Scientist: The target is dihydroneopterin aldolase from Eikenella: MDTVFLHGLKAQTLIGVFDWERRQPQTVLLDIDIRADLGAAEKSDNVADTISYAEAAELVTAALAGQQFFLLEALAGYVAQLLLKHFPSCESVRIKAVKPGILPGVASVGVVMERGRVEAT

The starting minibinder is: GITFDEYAEILLNADGFTSEEIVRADKLLLRAVRRAYREGDEKEIDRLVRKFVKVLQKYGFPFDFEIYKEAYLEEVQ

Folding the sequences together gives this model.
């Protein structure tokens, strides 16, 4: 099982539970690991046989720009399901979402979520 | 009670903040902006919002003044 990744992806979305957080979209930072078998692309050298990280980046940033969330868990879950739905060859995804802002004594805050393919429903 | 300006200065001089403190500052700001709006004091609105954006930027929230100001104006109209 191989990985296509996007690390440090910047995306704009409304995030947070408080009014002051929701007055403007904020930049979240995403690390995305997309797990899939890349053997076919290795042999063919054809972009149609792989997961395009450029396509993934555009998909995620465009989708998040039209969304709003209260919790990072909901944001990360949304991104995971978006990628699983869009890329049939994706077996699972791991999403790290980092919210802007600094807590005293904490360099960063965020969530890491991993989601696998669920049978189609 | 305490005014937005007084509370914002407390936050600007503090070593940290809590969500409750920022919520309180937001409420005080709304009251001050609403008063300035009724008086037609656009310069005061700009000053108040810029001060709150400065508080937020101190704590790593790089909010844009113009977008943030528009949100407050929508709420007080």
């Amino acid at each position: 099982m191989d990985t296509v990744f996007l690390h440090g992806l910047k995306a704009q979305t409304l995030i947070g539970v408080f009014d002051w957080e929701r007055r403007q979209p904020q930049t979240v930072l995403l690390d995305i690991d997309i797990r899939a078998d890349l053997g076919a692309a290795e042999k063919s050298d054809n972009v149609a046989d792989t997961i395009s990280y450029a396509e993934a980046a555009e998909l995620v940033t465009a989708a998040l720009a039209g969304q709003q969330f209260f919790l990072l868990e909901a944001l990360a879950g949304y991104v995971a399901q978006l990628l699983l739905k869009h890329f049939p060859s994706c077996e699972s995804v791991r999403i790290k979402a980092v919210k802007p802002g600094i807590l005293p004594g904490v360099a960063s805050v965020g969530v890491v979520m991993e989601r696998g393919r669920v049978e189609a429903t | 009670g305490i005014t937005f300006d007084e509370y914002a200065e407390i936050l600007l001089n503090a070593d940290g903040f809590t969500s409750e403190e920022i919520v309180r500052a937001d409420k005080l700001l709304l009251r001050a902006v609403r008063r300035a709006y009724r008086e037609g004091d656009e310069k005061e609105i700009d000053r108040l919002v810029r001060k709150f954006v400065k508080v937020l930027q101190k704590y790593g929230f790089p909010f844009d003044f113009e977008i943030y100001k528009e949100a407050y104006l929508e709420e007080v109209q």

All structures and binding outcomes here are computed predictions, not experimental measurements.

What does D26Y/Y68L do to the binder?

Colleague: It is predicted to diminish binding, so the start remains our reference. Binder D26 forms a salt bridge with target R23, and binder Y68 hydrogen-bonds to the backbone of target W20. The mutations remove that charge and that hydroxyl, and either loss could matter, but the variant cannot be placed reliably.

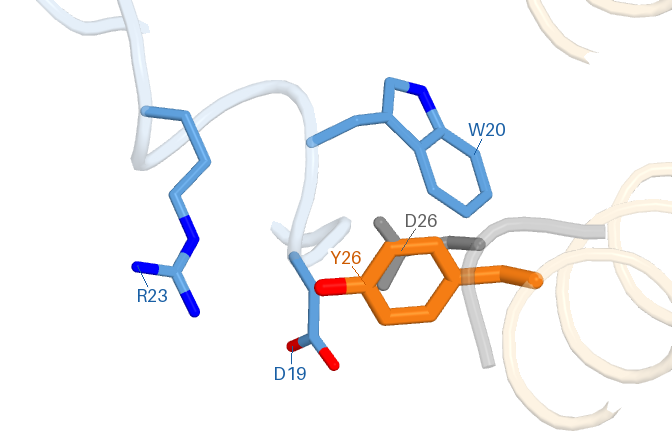
Binder D26Y with target D19, W20 and R23, showing the old side chain in gray, the new in orange and target residues in blue. Each close-up shows one of several predicted models, with close polar atoms joined by dashes; the text counts only contacts that most of the models share.

Scientist: What about V23E/Y59N?

Colleague: This is predicted to boost binding and becomes the reference. Binder V23 rests against target F18; glutamate keeps that contact and adds hydrogen bonds to the backbone of target D19 and W20, despite D19's like charge. Binder K27 gains a salt bridge with target D19, while N59 touches target I102 without the earlier backbone hydrogen bond. The new bonds plausibly outweigh that loss.

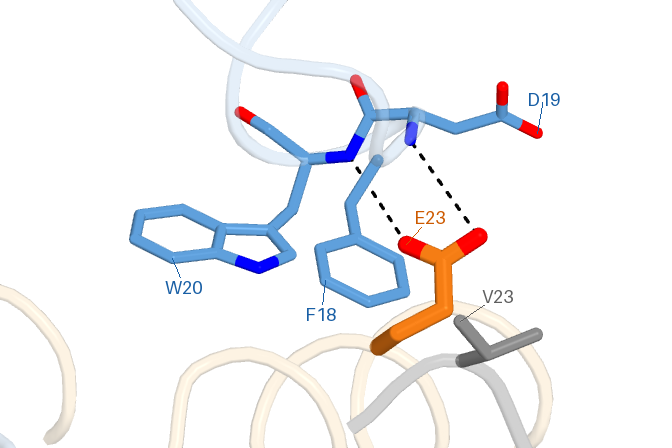
Binder V23E with target F18, D19 and W20.

Scientist: And E23N/F61I?

Colleague: It underperforms in silico. The shorter, neutral binder N23 still touches target F18 but loses the hydrogen bonds to the target backbone. Binder F61 lies against target P100, which isoleucine only grazes. Either mutation could be responsible.

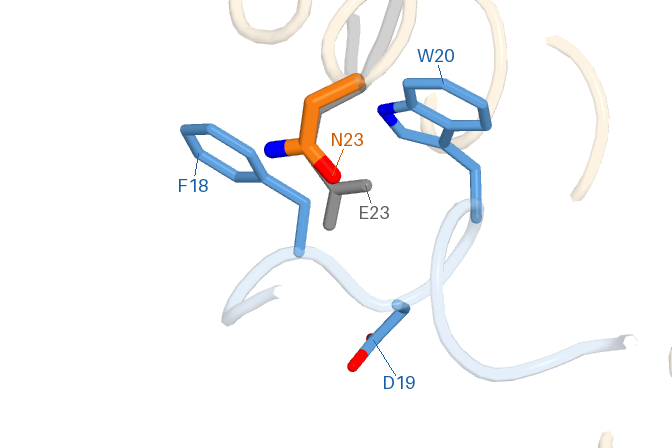
Binder E23N beside target F18, D19 and W20.

Scientist: How does T18F/A71D fare?

Colleague: It is predicted to be tolerated, and the reference stays. In the binder's loop, phenylalanine keeps threonine's contact with target P104 but loses target L103. Binder D71, in helix 4, adds a salt bridge with target R23, yet the pair brings no net gain.

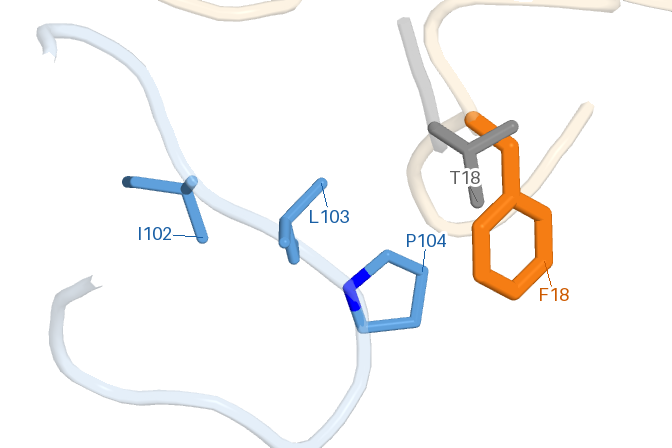
Binder T18F with target I102, L103 and P104.

Scientist: What happens with T18M/D26Q?

Colleague: This step is expected to reduce affinity sharply, and its position on the target is uncertain. Neutral glutamine cannot preserve binder D26's salt bridge with target R23. That would also fit D26Y, though methionine might disturb binder T18's contacts with target L103 and P104.

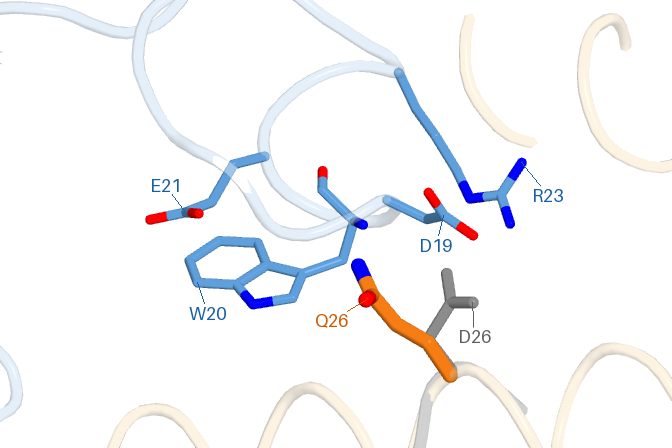
Binder D26Q, overlaid on the earlier design's pose, with target D19, W20, E21 and R23.

Scientist: And S19M/F52Y?

Colleague: The pair is predicted to be damaging. Binder M19 still contacts target F18 and W20, but serine's backbone hydrogen bond with W20 is gone. Binder position 52 only skims that tryptophan with either ring, so the bulkier residue at 19 may be the cause.

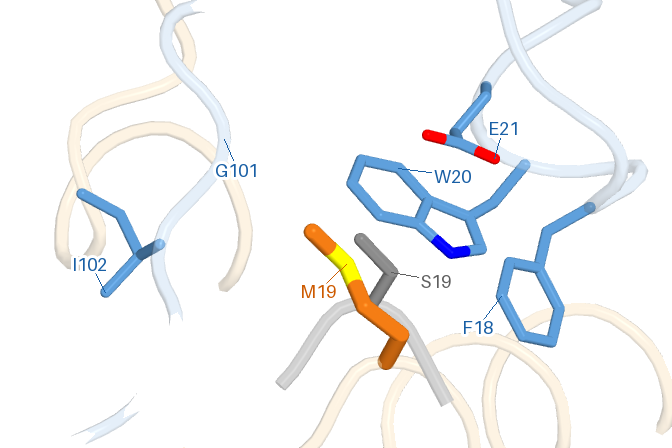
Binder S19M among target F18, W20, E21, G101 and I102.

Scientist: What does I22F/F52R do?

Colleague: It is predicted to diminish binding greatly. Binder I22 sits against target W20, where phenylalanine may be too large, and arginine introduces a charge near the same ring. With no dependable model of the complex, both explanations are tentative.

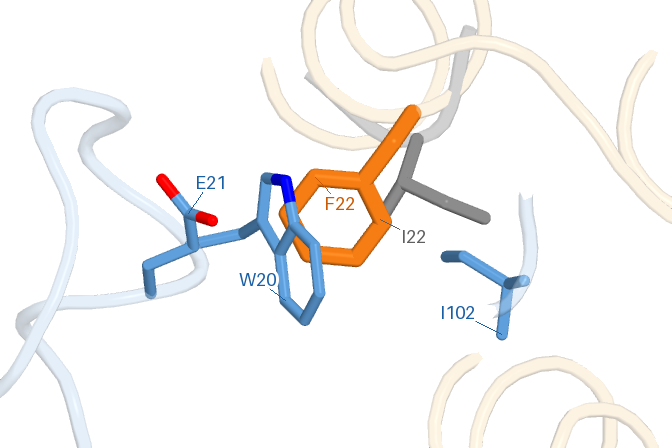
Binder I22F, overlaid on the earlier design's pose, with target W20, E21 and I102.

Scientist: How about E20K/F63L?

Colleague: Predicted binding is about unchanged, so neither is kept. Binder position 20 contacts target F18 with either charge. Binder L63 gives up phenylalanine's packing against target W20 and Q26, only brushing Q24 and Q26. Binder F61 now reaches target W20, which may compensate.

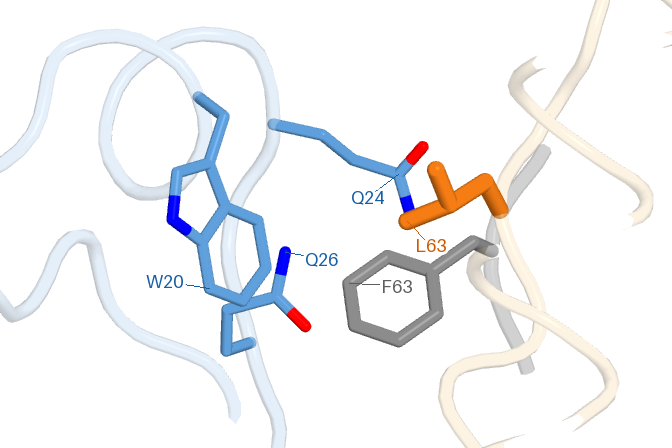
Binder F63L with target W20, Q24 and Q26.

Scientist: And E23N/L56W?

Colleague: This underperforms badly in silico and yields no trustworthy arrangement. Asparagine at binder position 23 lacks glutamate's hydrogen bonds in the earlier E23N/F61I model. Here, tryptophan may also crowd the spot where binder L56, in helix 3, meets target W20.

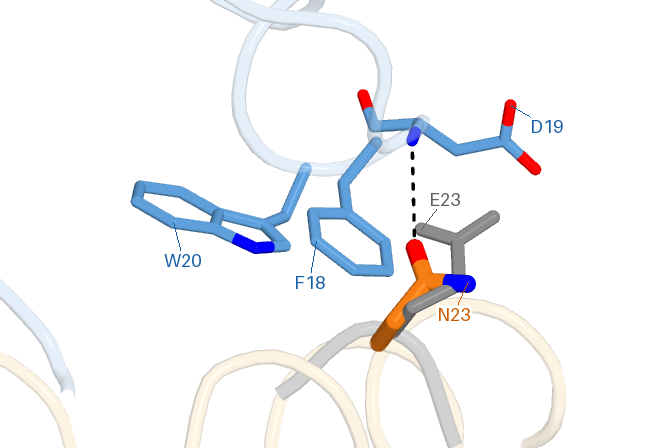
Binder E23N with target F18, D19 and W20.

Scientist: What comes of G16S/F61Y?

Colleague: It is predicted to be tolerated, without displacing the reference. Binder S16 stays at the fringe near target P104, much like glycine, and binder Y61 preserves the ring contact with target P100.

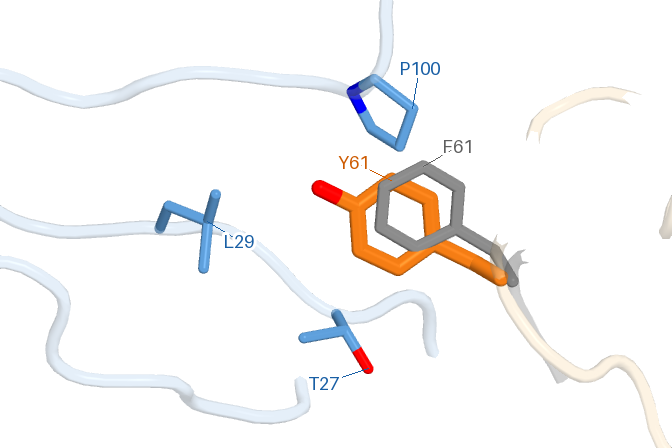
Binder F61Y with target T27, L29 and P100.

Scientist: What about E23Y/Y72Q?

Colleague: The step is expected to reduce affinity. Binder Y23 touches target F18 but makes none of the carboxylate's hydrogen bonds to the target backbone. Binder Q72 scarcely reaches target R23, which tyrosine lay against, and binder Y68 loses its hydrogen bond to target W20.

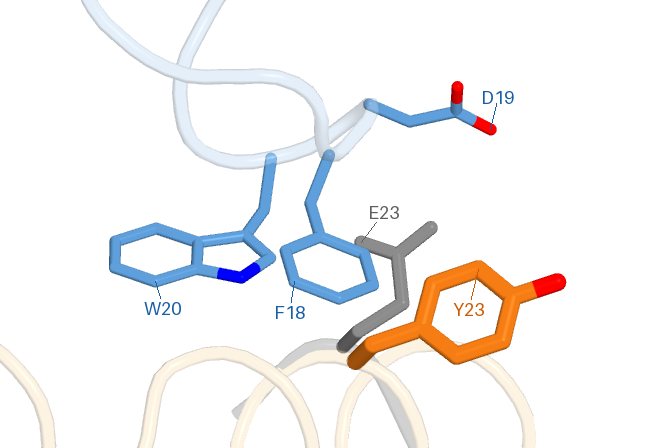
Binder E23Y with target F18, D19 and W20.

Scientist: And F17A/Y72Q?

Colleague: It outperforms the reference in silico and replaces it. Both side chains lose contact: binder A17 drops phenylalanine's light touch on the target loop from I102 to P104, and Q72 again only grazes target R23. However, binder N59 gains a backbone hydrogen bond with target I102, and binder F61 regains target W20 and G101. Removing the ring at 17 may let the target loop settle closer. Since Y72Q appears in both steps, E23Y looks the likelier cause of the previous decline.

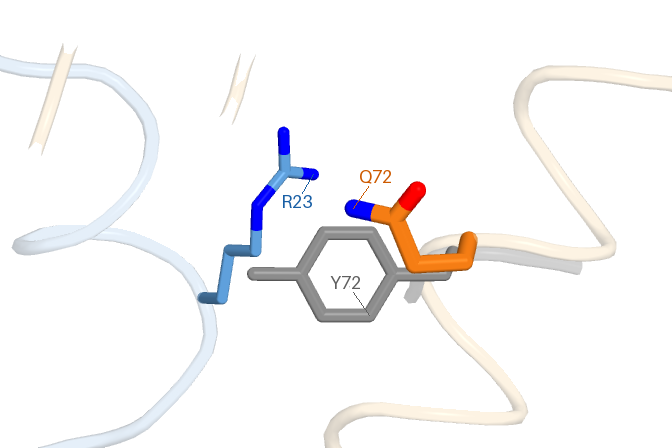
Binder Y72Q with target R23.

Scientist: How does D15Y/F63S do?

Colleague: It is predicted to be severely damaging. Binder F63 spans target W20, Q24 and Q26, whereas serine merely brushes Q24. Hydrogen bonds from binder N59 to target I102 and binder Y68 to target R23 also disappear. Binder position 15 has little contact before and nothing steady after, so the likelier problem is a small polar residue at 63, where leucine was tolerated.

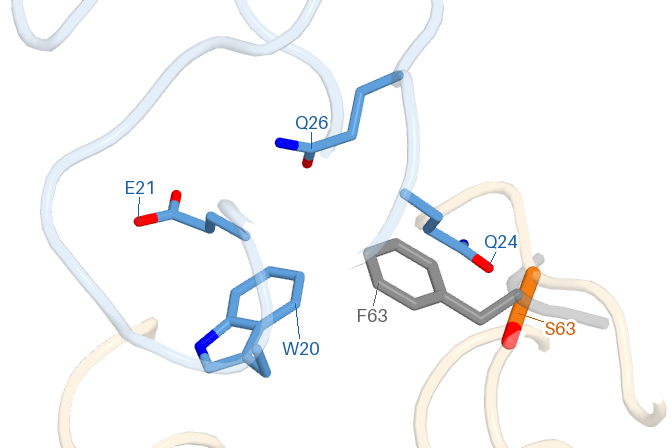
Binder F63S with target W20, E21, Q24 and Q26.

Scientist: What does N59Y/F61Y do?

Colleague: This pair is expected to enhance affinity and is carried forward. Binder Y59, the starting residue, keeps the backbone bond with target I102 and adds packing there. Binder Y61 retains target W20, P100 and G101 and hydrogen-bonds to the P100 backbone, presumably through its hydroxyl. Binder A17 also pairs backbones with target I102, and binder S19 bonds to target E21. F61Y brought no gain alongside G16S, so any benefit seems to depend on its surroundings.

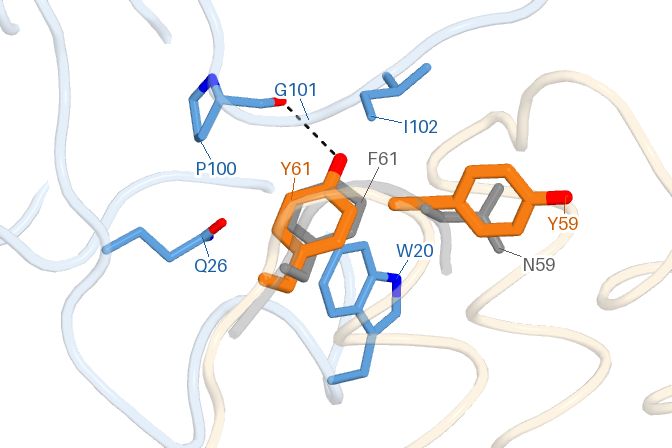
Binder F61Y and N59Y with target W20, Q26, P100, G101 and I102.

Scientist: And T18Y/Y59M?

Colleague: It performs about equally in silico, so the reference holds. Binder Y18 reaches target L103 as well as P104. Binder M59 loses the packing against target I102 but keeps the backbone bond, which needs no ring. Binder E23 also loses its bond to target W20, with no evident net cost.

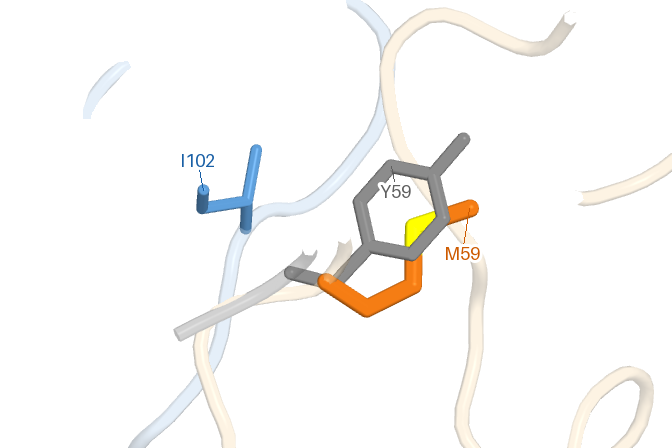
Binder Y59M with target I102.

Scientist: How about E23D/Y68E?

Colleague: These mutations are predicted to diminish binding steeply, leaving the docking unresolved. Aspartate may be too short to reach the target backbone as binder E23 does. Glutamate at 68 removes a tyrosine that lies along target R23 and hydrogen-bonds to it; an opposite charge may not substitute for that fit.

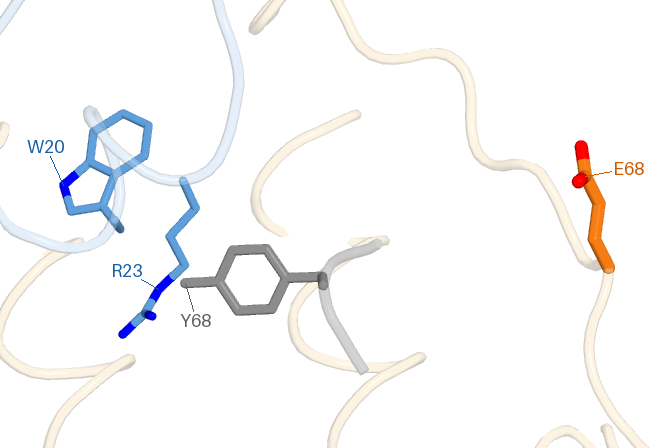
Binder Y68E, overlaid on the earlier design's pose, with target W20 and R23.

Scientist: What happens with S19E/Y61F?

Colleague: It underperforms by a wide margin in silico. Binder S19 hydrogen-bonds to target E21 and K99; glutamate makes a salt bridge with K99 but brings a like charge near E21. Binder F61 lacks the hydroxyl and the bond to target P100, and binder Y59 loses its packing against target I102. Repulsion and a looser grip on that loop may both contribute.

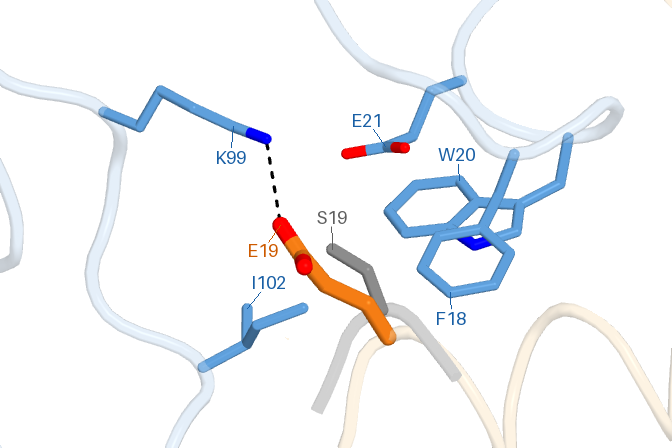
Binder S19E with target F18, W20, E21, K99 and I102.

Scientist: And G16S/A17P?

Colleague: This is expected to reduce affinity greatly. Proline has no backbone NH, and binder A17's backbone bond with target I102 disappears. So do the bonds from binder S19 to target E21 and K99, and from binder Y61 to target P100. G16S remains peripheral and was tolerated earlier, making proline the likelier cause.

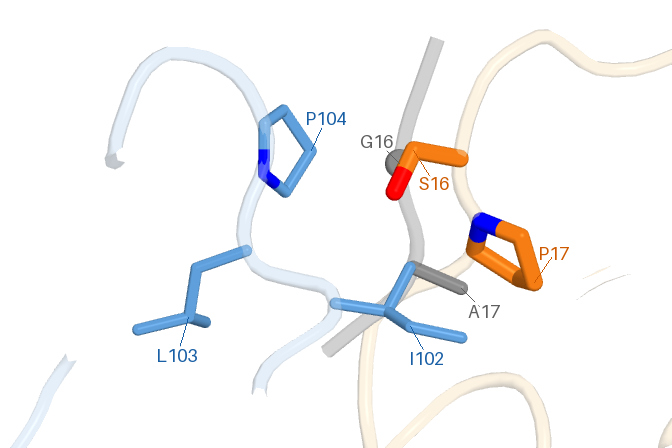
Binder G16S and A17P with target I102, L103 and P104.

Scientist: Which design ranks highest overall?

Colleague: The reference reached with N59Y/F61Y. It differs from the start by F17A/V23E/F61Y/Y72Q and is predicted to bind far better, with a confidently modelled interface: GITFDEYAEILLNADGATSEEIERADKLLLRAVRRAYREGDEKEIDRLVRKFVKVLQKYGYPFDFEIYKEAQLEEVQ

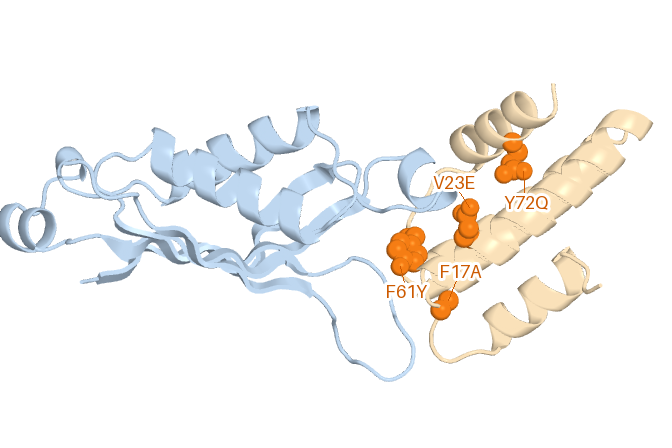
The whole final complex, with the target in pale blue, the binder in pale orange and side chains that differ from the start as orange spheres.

Scientist: So what does this target want from a binder?

Colleague: The mutations come in pairs, so individual preferences are inferred. The predictions favor a hydrophobic cradle for target W20, built from aliphatic binder I22 and L56, a ring at 61 and a sizeable nonpolar residue at 63. Beside it, they favor a small polar S19 and a glutamate at binder position 23, long enough to reach the backbone of target D19 and W20. Target R23 is best met by acidic binder D26 and the Y68 ring, with binder E75 adding a salt bridge that no step tests.

Along the target loop from P100 to P104, the favored design hydrogen-bonds to the backbone through binder A17, Y59 and Y61. Binder positions 20 and 71 appear more forgiving. The predictions argue against extra bulk at binder positions 19, 22 and 56, an acid facing target E21, proline at 17, serine at 63, and replacing binder E23, D26 or Y68.